# Mutating a nanobody against a halobacterial antibiotic biosynthesis monooxygenase

Target, antibiotic biosynthesis monooxygenase from Halobacteria: MSGNGADDGDDLIVRVWHGWTDPEDADAYEQFLADPDDGLLATMSGEGFLGSDLLRRDAGEEVEFVTQIWFSNYDAVREFAGENYENAHVPEPARELLARWDDEATHYHCRASQRR

Starting nanobody, numbered sequentially along the chain: QVQLVETGGGLVQPGGSLRLSCTASGFTFEYAIMNWVRQAPGKGLEWLSRILEIIGSIKYADSVKGRFTISRDNAKNTLYLQMNSLQPDDTAVYFCARGFILDDGKVPSSVSWGQGTQVTVSS

Predicted complex (target, then binder):
Amino acid sequence: MSGNGADDGDDLIVRVWHGWTDPEDADAYEQFLADPDDGLLATMSGEGFLGSDLLRRDAGEEVEFVTQIWFSNYDAVREFAGENYENAHVPEPARELLARWDDEATHYHCRASQRR
Amino acid sequence: QVQLVETGGGLVQPGGSLRLSCTASGFTFEYAIMNWVRQAPGKGLEWLSRILEIIGSIKYADSVKGRFTISRDNAKNTLYLQMNSLQPDDTAVYFCARGFILDDGKVPSSVSWGQGTQVTVSS
Repeated sequence: MSGNGADDGDDLIVRVWHGWTDPEDADAYEQFLADPDDGLLATMSGEGFLGSDLLRRDAGEEVEFVTQIWFSNYDAVREFAGENYENAHVPEPARELLARWDDEATHYHCRASQRR
Repeated sequence: QVQLVETGGGLVQPGGSLRLSCTASGFTFEYAIMNWVRQAPGKGLEWLSRILEIIGSIKYADSVKGRFTISRDNAKNTLYLQMNSLQPDDTAVYFCARGFILDDGKVPSSVSWGQGTQVTVSS
């Protein structure tokens, strides 16, 4: 529920996507996304873009990354990903580092958030 | 098949300049990450610069910042390195590379390389 008394229409949207690297490529993929100077996530901007989280899990034979991108509404999602926004667009440099990835991203309404 | 061919190396006096070229084929040049990397005699690889067209960004290693300029001409599938204020420590084989290279010079197996061009800076 928003702090201004607005309706459920104020829910943030989180776009969730998964990719996996071989272990030897994991650090390069992480830096490709998260480098503070030129990381693909670090350079995202736009009116309805609210931020992102990059999650990593080392699982022996592969390393899993989860991207969570926060948007103010679905118009912002469409501006980022186009009208067919559930399809994942994976840039060629990322494809060179990833062993496998999801064809689609999943979108959720954020109903509650507690951070300290 | 990915091919990268470097040209423009040579002998130059300290303080001099050279422009290296790298002609690329076998991939979609416009959206690739392109790098310059060098290897001095008996040393490991040193990443120098990359250009990431999809976000319009360029990054340089501290050792060359302010002296070297990376650029690209997508119509000619050519990557450039303008090197100014060259010093003897810049002596190395210079490589053009496609793919993401870690800032510490570690190289993922997916990176494609040229054969390199020798740059020698001597008084």

All structures, and all verdicts on whether a mutation strengthens, weakens or maintains binding, are computed rather than measured.

## 1. Thr28 to Asp

Problem: What happens when Thr28, in CDR1 of the starting nanobody, becomes Asp?

Solution: Predicted affinity is lower, so the start remains the running best. Thr28 has no steady contact with the target, and the mutant cannot be placed reliably, so contacts do not explain the result. An added negative charge may be unwelcome near this acidic surface.

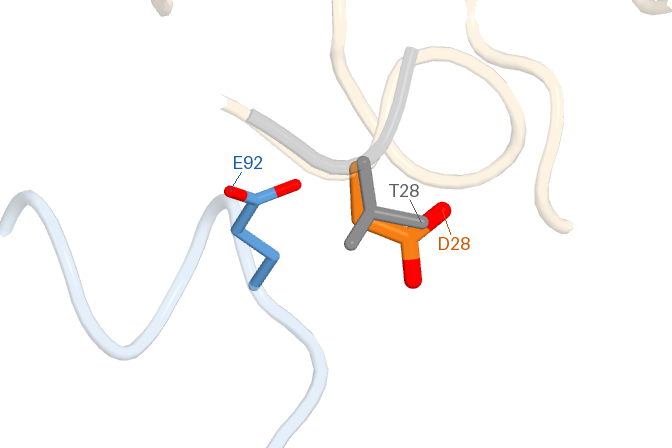
Thr28 to Asp, with the old side chain in gray, the new one in orange and target Glu92 in blue. Dashes in these pictures mark polar contacts in a single prediction; the text goes by what most predictions agree on, which may be fewer bonds.

## 2. Ile55 to Arg

Problem: How does the starting design respond to the CDR2 mutation Ile55 to Arg?

Solution: The mutant comes out behind in the prediction and is set aside. Ile55 rests against target Asp38. Arginine might seem a natural partner for that acid, but the model finds no dependable arrangement for the complex, leaving the cause unclear.

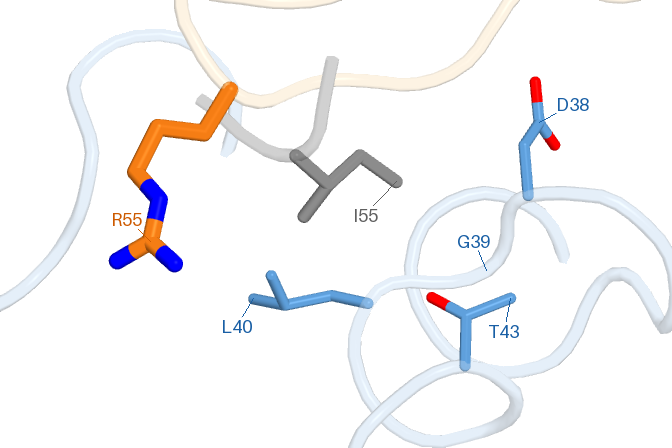
Ile55 to Arg, with target Asp38, Gly39, Leu40 and Thr43.

## 3. Ser110 to Lys

Problem: What is the effect of Ser110 to Lys in CDR3?

Solution: This design is expected to be a stronger binder and becomes the running best. Serine hydrogen-bonds to the backbone of target Glu96, whereas lysine packs against that residue. Nearby, binder Pro108 gains contact with target Ala28 and binder Ser109 forms hydrogen bonds to target Asp25, while binder Leu102 leaves target Gln31. A long, positive side chain plausibly suits this acidic patch, though the benefit may also come from the resettled loop.

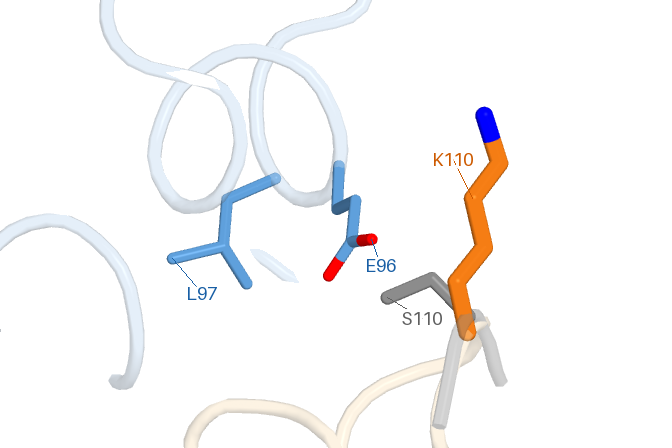
Ser110 to Lys, with target Glu96 and Leu97.

## 4. Arg98 to Val

Problem: With Lys110 carried forward, what does Arg98 to Val in CDR3 do?

Solution: The predicted effect is strongly negative, and Arg98 stays. It forms salt bridges with target Glu92 and Glu96, on a helix. Valine has neither the charge nor the reach for this, which probably explains why the mutant has no convincing fit.

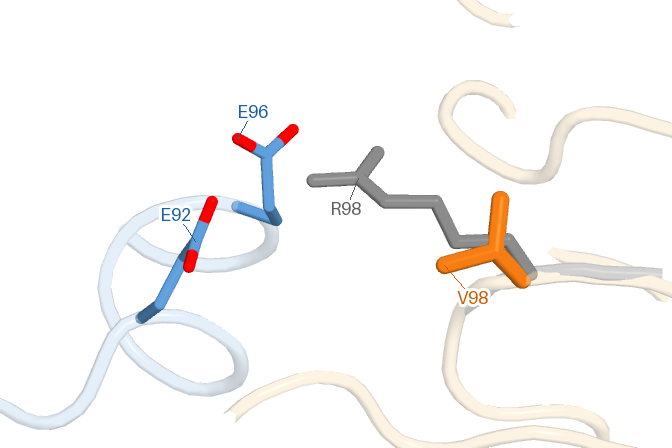
Arg98 to Val, with target Glu92 and Glu96.

## 5. Ser109 to Ala

Problem: How does Ser109 to Ala, also in CDR3, compare with the running best?

Solution: It falls far behind in the prediction and is dropped. Ser109 lies against target Glu24 and hydrogen-bonds to target Asp25 through its backbone and side chain. Alanine lacks the hydroxyl, and the mutant's placement is uncertain, suggesting that this small polar group helps anchor the loop.

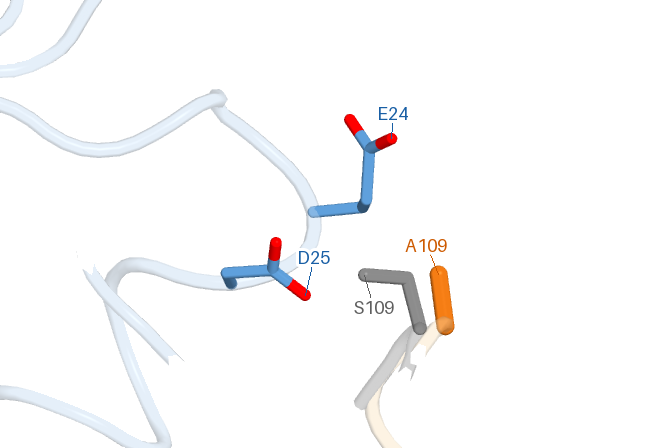
Ser109 to Ala, with target Glu24 and Asp25.

## 6. Lys110 to Gly

Problem: What follows from mutating Lys110 to Gly in CDR3?

Solution: A weaker binder is expected, so lysine is retained. Its packing against target Glu96 disappears, and glycine makes no lasting contact in return. Losing the positive charge and loosening the backbone may add to the cost.

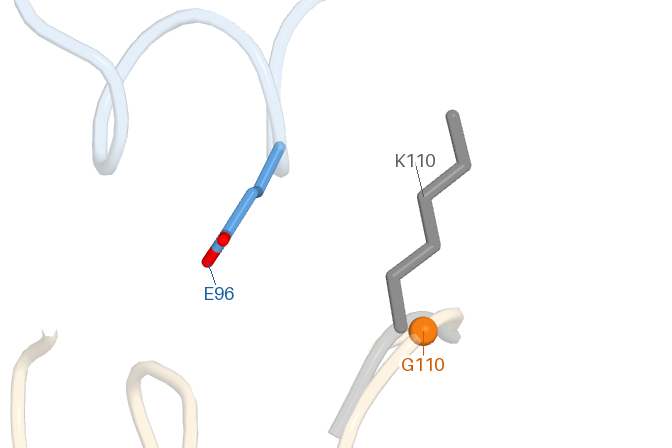
Lys110 to Gly, with target Glu96.

## 7. Arg50 to Thr

Problem: How does the design fare with Arg50 to Thr in CDR2?

Solution: Predicted affinity is much lower, and the running best is unchanged. Arg50 makes salt bridges to Asp35 and Asp38 in a target loop. With short, neutral threonine, no trustworthy complex emerges, probably because that charge pairing is lost.

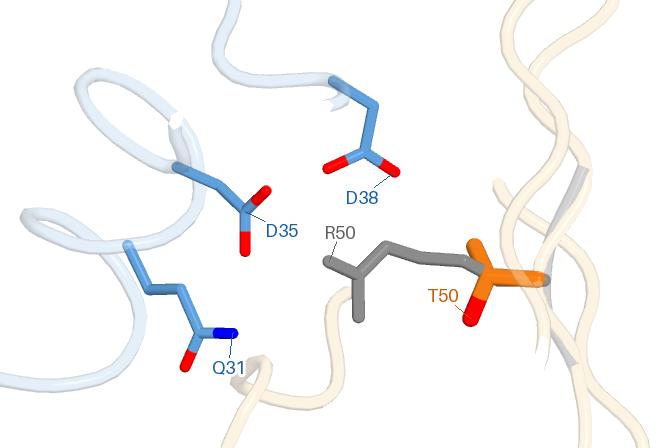
Arg50 to Thr, overlaid on the earlier design's pose, with target Gln31, Asp35 and Asp38.

## 8. Phe100 to Met

Problem: What does the CDR3 mutation Phe100 to Met do?

Solution: The predicted effect is negative, so Phe100 stays. Methionine touches the same helical target residues as phenylalanine: Ala28, Gln31 and Phe32. Binder Leu102 regains target Gln31 and binder Lys110 gains a salt bridge to target Asp25, but binder Pro108 loses target Leu97. A flexible chain may fill this site less well than a flat aromatic ring, even with the same neighbours.

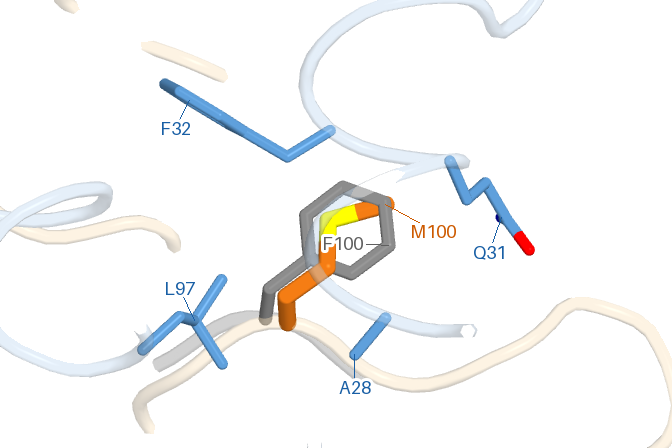
Phe100 to Met, with target Ala28, Gln31, Phe32 and Leu97.

## 9. Ile55 to Arg

Problem: What does Ile55 to Arg in CDR2 do in the design carrying Lys110?

Solution: It comes out ahead in the prediction, and Arg55 joins the running best. Isoleucine packs against target Asp38, whereas arginine only grazes target Thr43. Binder Glu53 gains contact with target Pro93, binder Ile54 leaves target Leu40 and Pro91, and binder Lys59 leaves target Asp38. These contacts do not readily explain the gain. The same mutation is unfavorable in design 2, which differs only in having Ser110, so its value appears to depend on the rest of the binder.

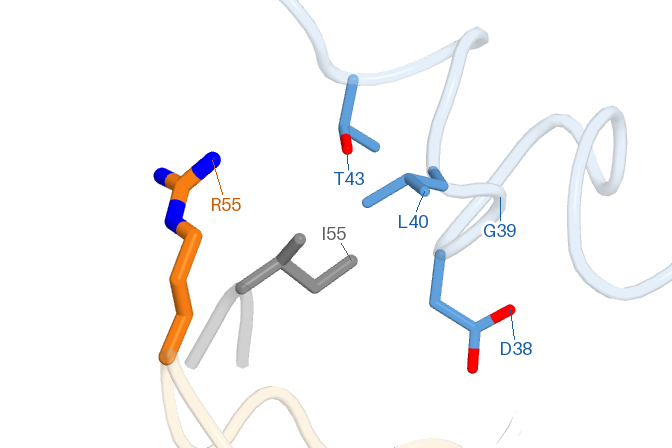
Ile55 to Arg, with target Asp38, Gly39, Leu40 and Thr43.

## 10. Lys106 to Ile

Problem: With Arg55 and Lys110 in place, what is the effect of Lys106 to Ile in CDR3?

Solution: The design is expected to be a far weaker binder and is not kept. In the running best, Lys106 forms a salt bridge with target Asp27. Hydrophobic isoleucine cannot replace it, which may be why the model fails to settle on a binding position.

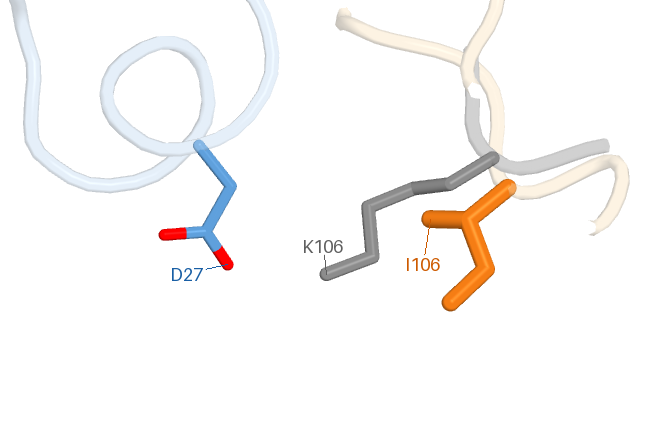
Lys106 to Ile, with target Asp27.

## 11. Lys59 to Asn

Problem: Where does Lys59 to Asn in CDR2 leave the design?

Solution: It lands far behind in the prediction, so Lys59 remains. The lysine forms salt bridges with target Asp35 and Asp37 and also lies against the latter. The mutant's orientation is unresolved. Asparagine is polar but shorter and uncharged, so polarity alone seems insufficient at this acidic loop.

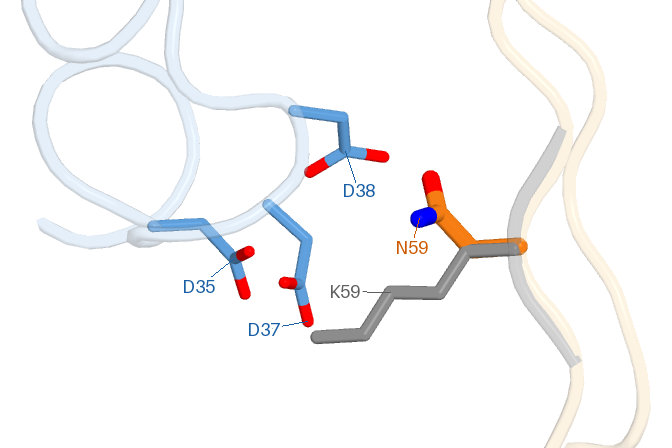
Lys59 to Asn, overlaid on the earlier design's pose, with target Asp35, Asp37 and Asp38.

## 12. Ile33 to Val

Problem: What comes of Ile33 to Val in CDR1?

Solution: Predicted affinity is about the same, and the running best keeps Ile33. Isoleucine touches target Phe32 and Pro93, while valine reaches only Pro93. Binder Leu52 picks up Phe32, binder Lys59 adds packing against target Asp35 and Asp38, and binder Glu53 loses Pro93. Neighbouring residues may compensate for the slightly smaller hydrophobic side chain.

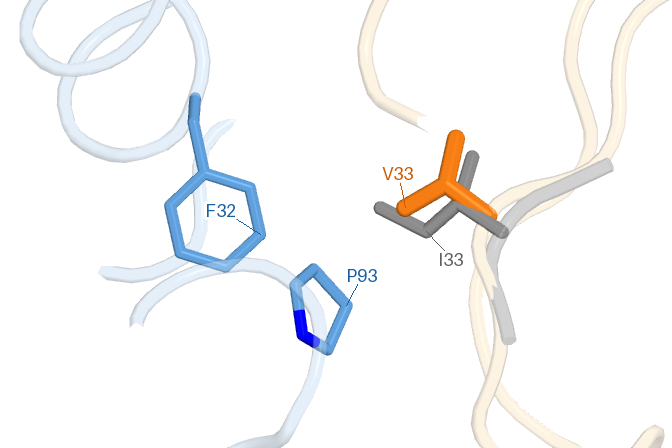
Ile33 to Val, with target Phe32 and Pro93.

## 13. Phe100 to Asn

Problem: How does Phe100 to Asn in CDR3 compare with the running best?

Solution: Its predicted affinity is far lower, and it is discarded. Packing against target Ala28, Gln31 and Phe32 gives way to a hydrogen bond with the backbone of target Pro93 and contact with target Leu97. The backbones of binder Ile101 and Asp103 also bond to target Gln31. These polar additions apparently cannot repay the loss of a large nonpolar surface.

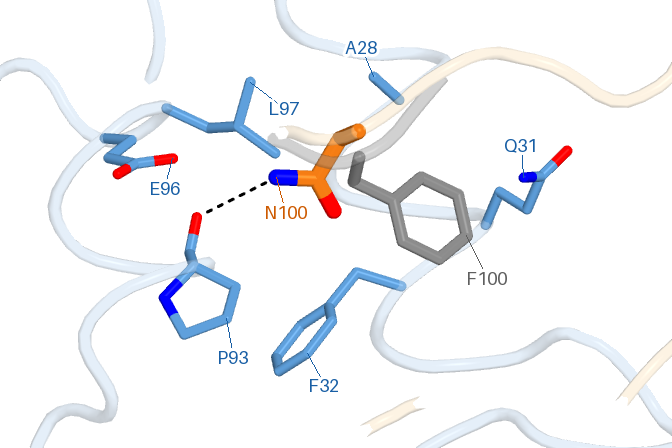
Phe100 to Asn, with target Ala28, Gln31, Phe32, Pro93, Glu96 and Leu97.

## 14. Ser109 to Tyr

Problem: What happens with Ser109 to Tyr in CDR3?

Solution: A much weaker binder is expected, so Ser109 stays. Serine hydrogen-bonds to target Asp25, while the tyrosine design yields no reliable complex. Tyrosine also has a hydroxyl, but at the far end of a bulky ring. Together with the alanine result, this suggests that the site needs both small size and a hydrogen-bonding group.

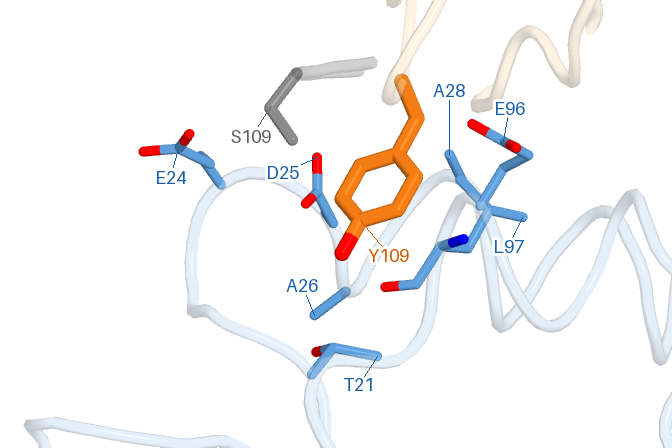
Ser109 to Tyr, overlaid on the earlier design's pose, with target residues including Glu24, Asp25 and Ala28.

## 15. Phe100 to Pro

Problem: How does the design respond to Phe100 to Pro in CDR3?

Solution: The predicted effect is large and negative, and the mutation is dropped. The model cannot position this nanobody with any certainty. Proline removes the aromatic ring that covers target Ala28, Gln31 and Phe32, and its constrained backbone may also distort the loop.

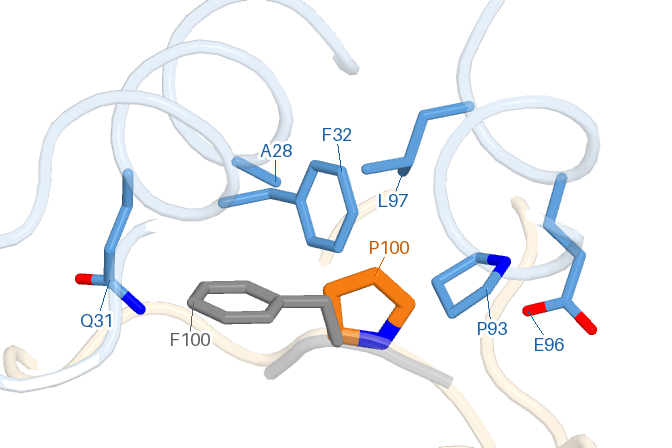
Phe100 to Pro, with target Ala28, Gln31, Phe32, Pro93, Glu96 and Leu97.

## 16. Phe100 to Thr

Problem: What is the result of Phe100 to Thr in CDR3?

Solution: The design comes out far behind in the prediction, leaving Phe100 in place. Threonine keeps contact with target Ala28 but not Gln31 or Phe32. Target Gln31 instead meets binder Leu102 and bonds to the backbones of binder Ile101 and Asp103, losing its bond to the Asp103 side chain. Binder Pro108 leaves target Leu97, and binder Ser109 loses its backbone bond to target Asp25. Threonine seems too small and polar to stand in for the ring.

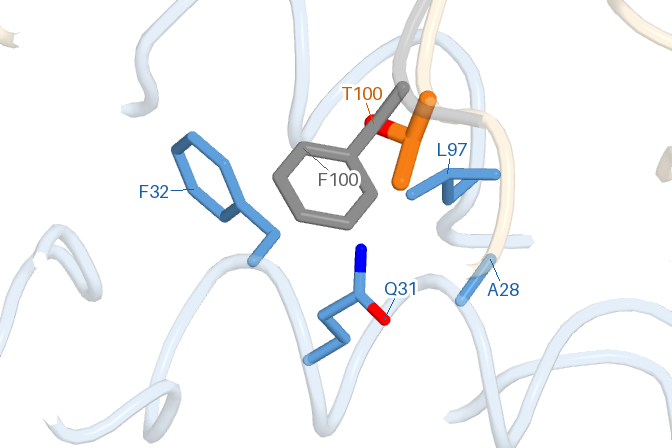
Phe100 to Thr, with target Ala28, Gln31, Phe32 and Leu97.

## 17. Leu52 to Tyr

Problem: What does Leu52 to Tyr in CDR2 do?

Solution: Predicted affinity is higher, making this the running best. Leucine sits against target Asp38, whereas tyrosine lies on target Pro93, which binder Glu53 no longer touches. Binder Lys59 regains contact with Asp38. Aromatic rings often stack well on proline, a plausible source of the gain.

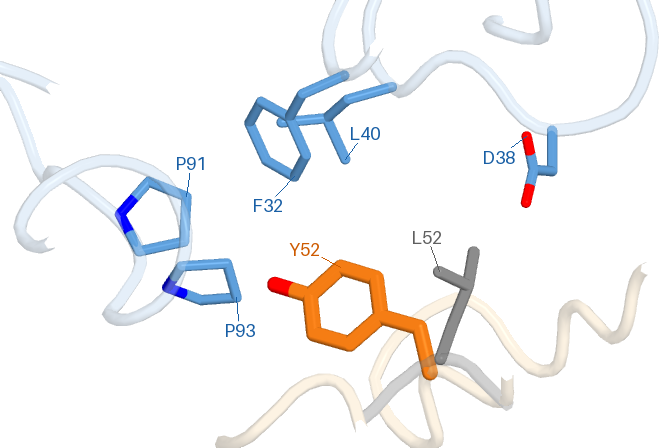
Leu52 to Tyr, with target Phe32, Asp38, Leu40, Pro91 and Pro93.

## The best design overall

Design 17 combines Leu52 to Tyr, Ile55 to Arg and Ser110 to Lys. It is expected to be a much stronger binder than the start, and its interface is modelled with moderate confidence.

Final sequence: QVQLVETGGGLVQPGGSLRLSCTASGFTFEYAIMNWVRQAPGKGLEWLSRIYEIRGSIKYADSVKGRFTISRDNAKNTLYLQMNSLQPDDTAVYFCARGFILDDGKVPSKVSWGQGTQVTVSS

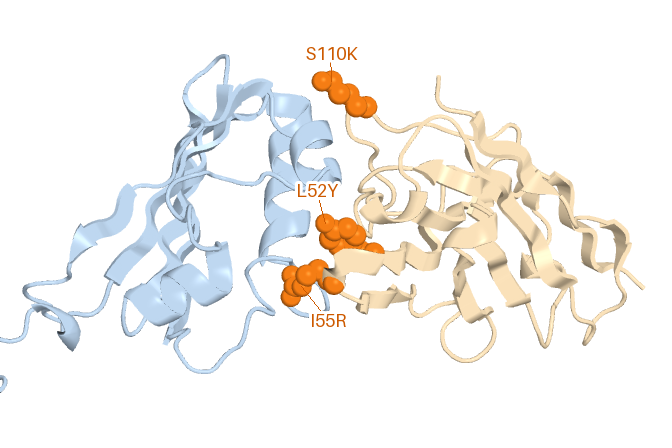
The final complex, with the target in pale blue, the binder in pale orange and side chains that differ from the start as orange spheres.

## What this target wants from a binder

The predictions favor long, positive side chains facing the target's acids. Binder Arg50 and Lys59 engage the loop bearing target Asp35, Asp37 and Asp38, while binder Arg98 pairs with target Glu92 and Glu96. Lysine is also preferred at binder positions 106 and 110, although neither shows a steady contact in the final model. Binder Arg55, favored only with Lys110 present, ends up hydrogen-bonded to target Leu40 and Thr43.

At the less polar patches, the predictions favor aromatic rings: binder Phe100 against target Ala28, Gln31 and Phe32, and binder Tyr52 on target Pro93. Binder position 33 accepts either isoleucine or valine, while position 109 does best with serine's compact hydroxyl beside target Asp25.

The predictions argue against neutralizing the binder's salt-bridging residues, adding an acid at its position 28, or shrinking or enlarging Ser109. They also disfavor giving up the Phe100 ring, especially for a small polar residue or proline, even where new hydrogen bonds appear in exchange.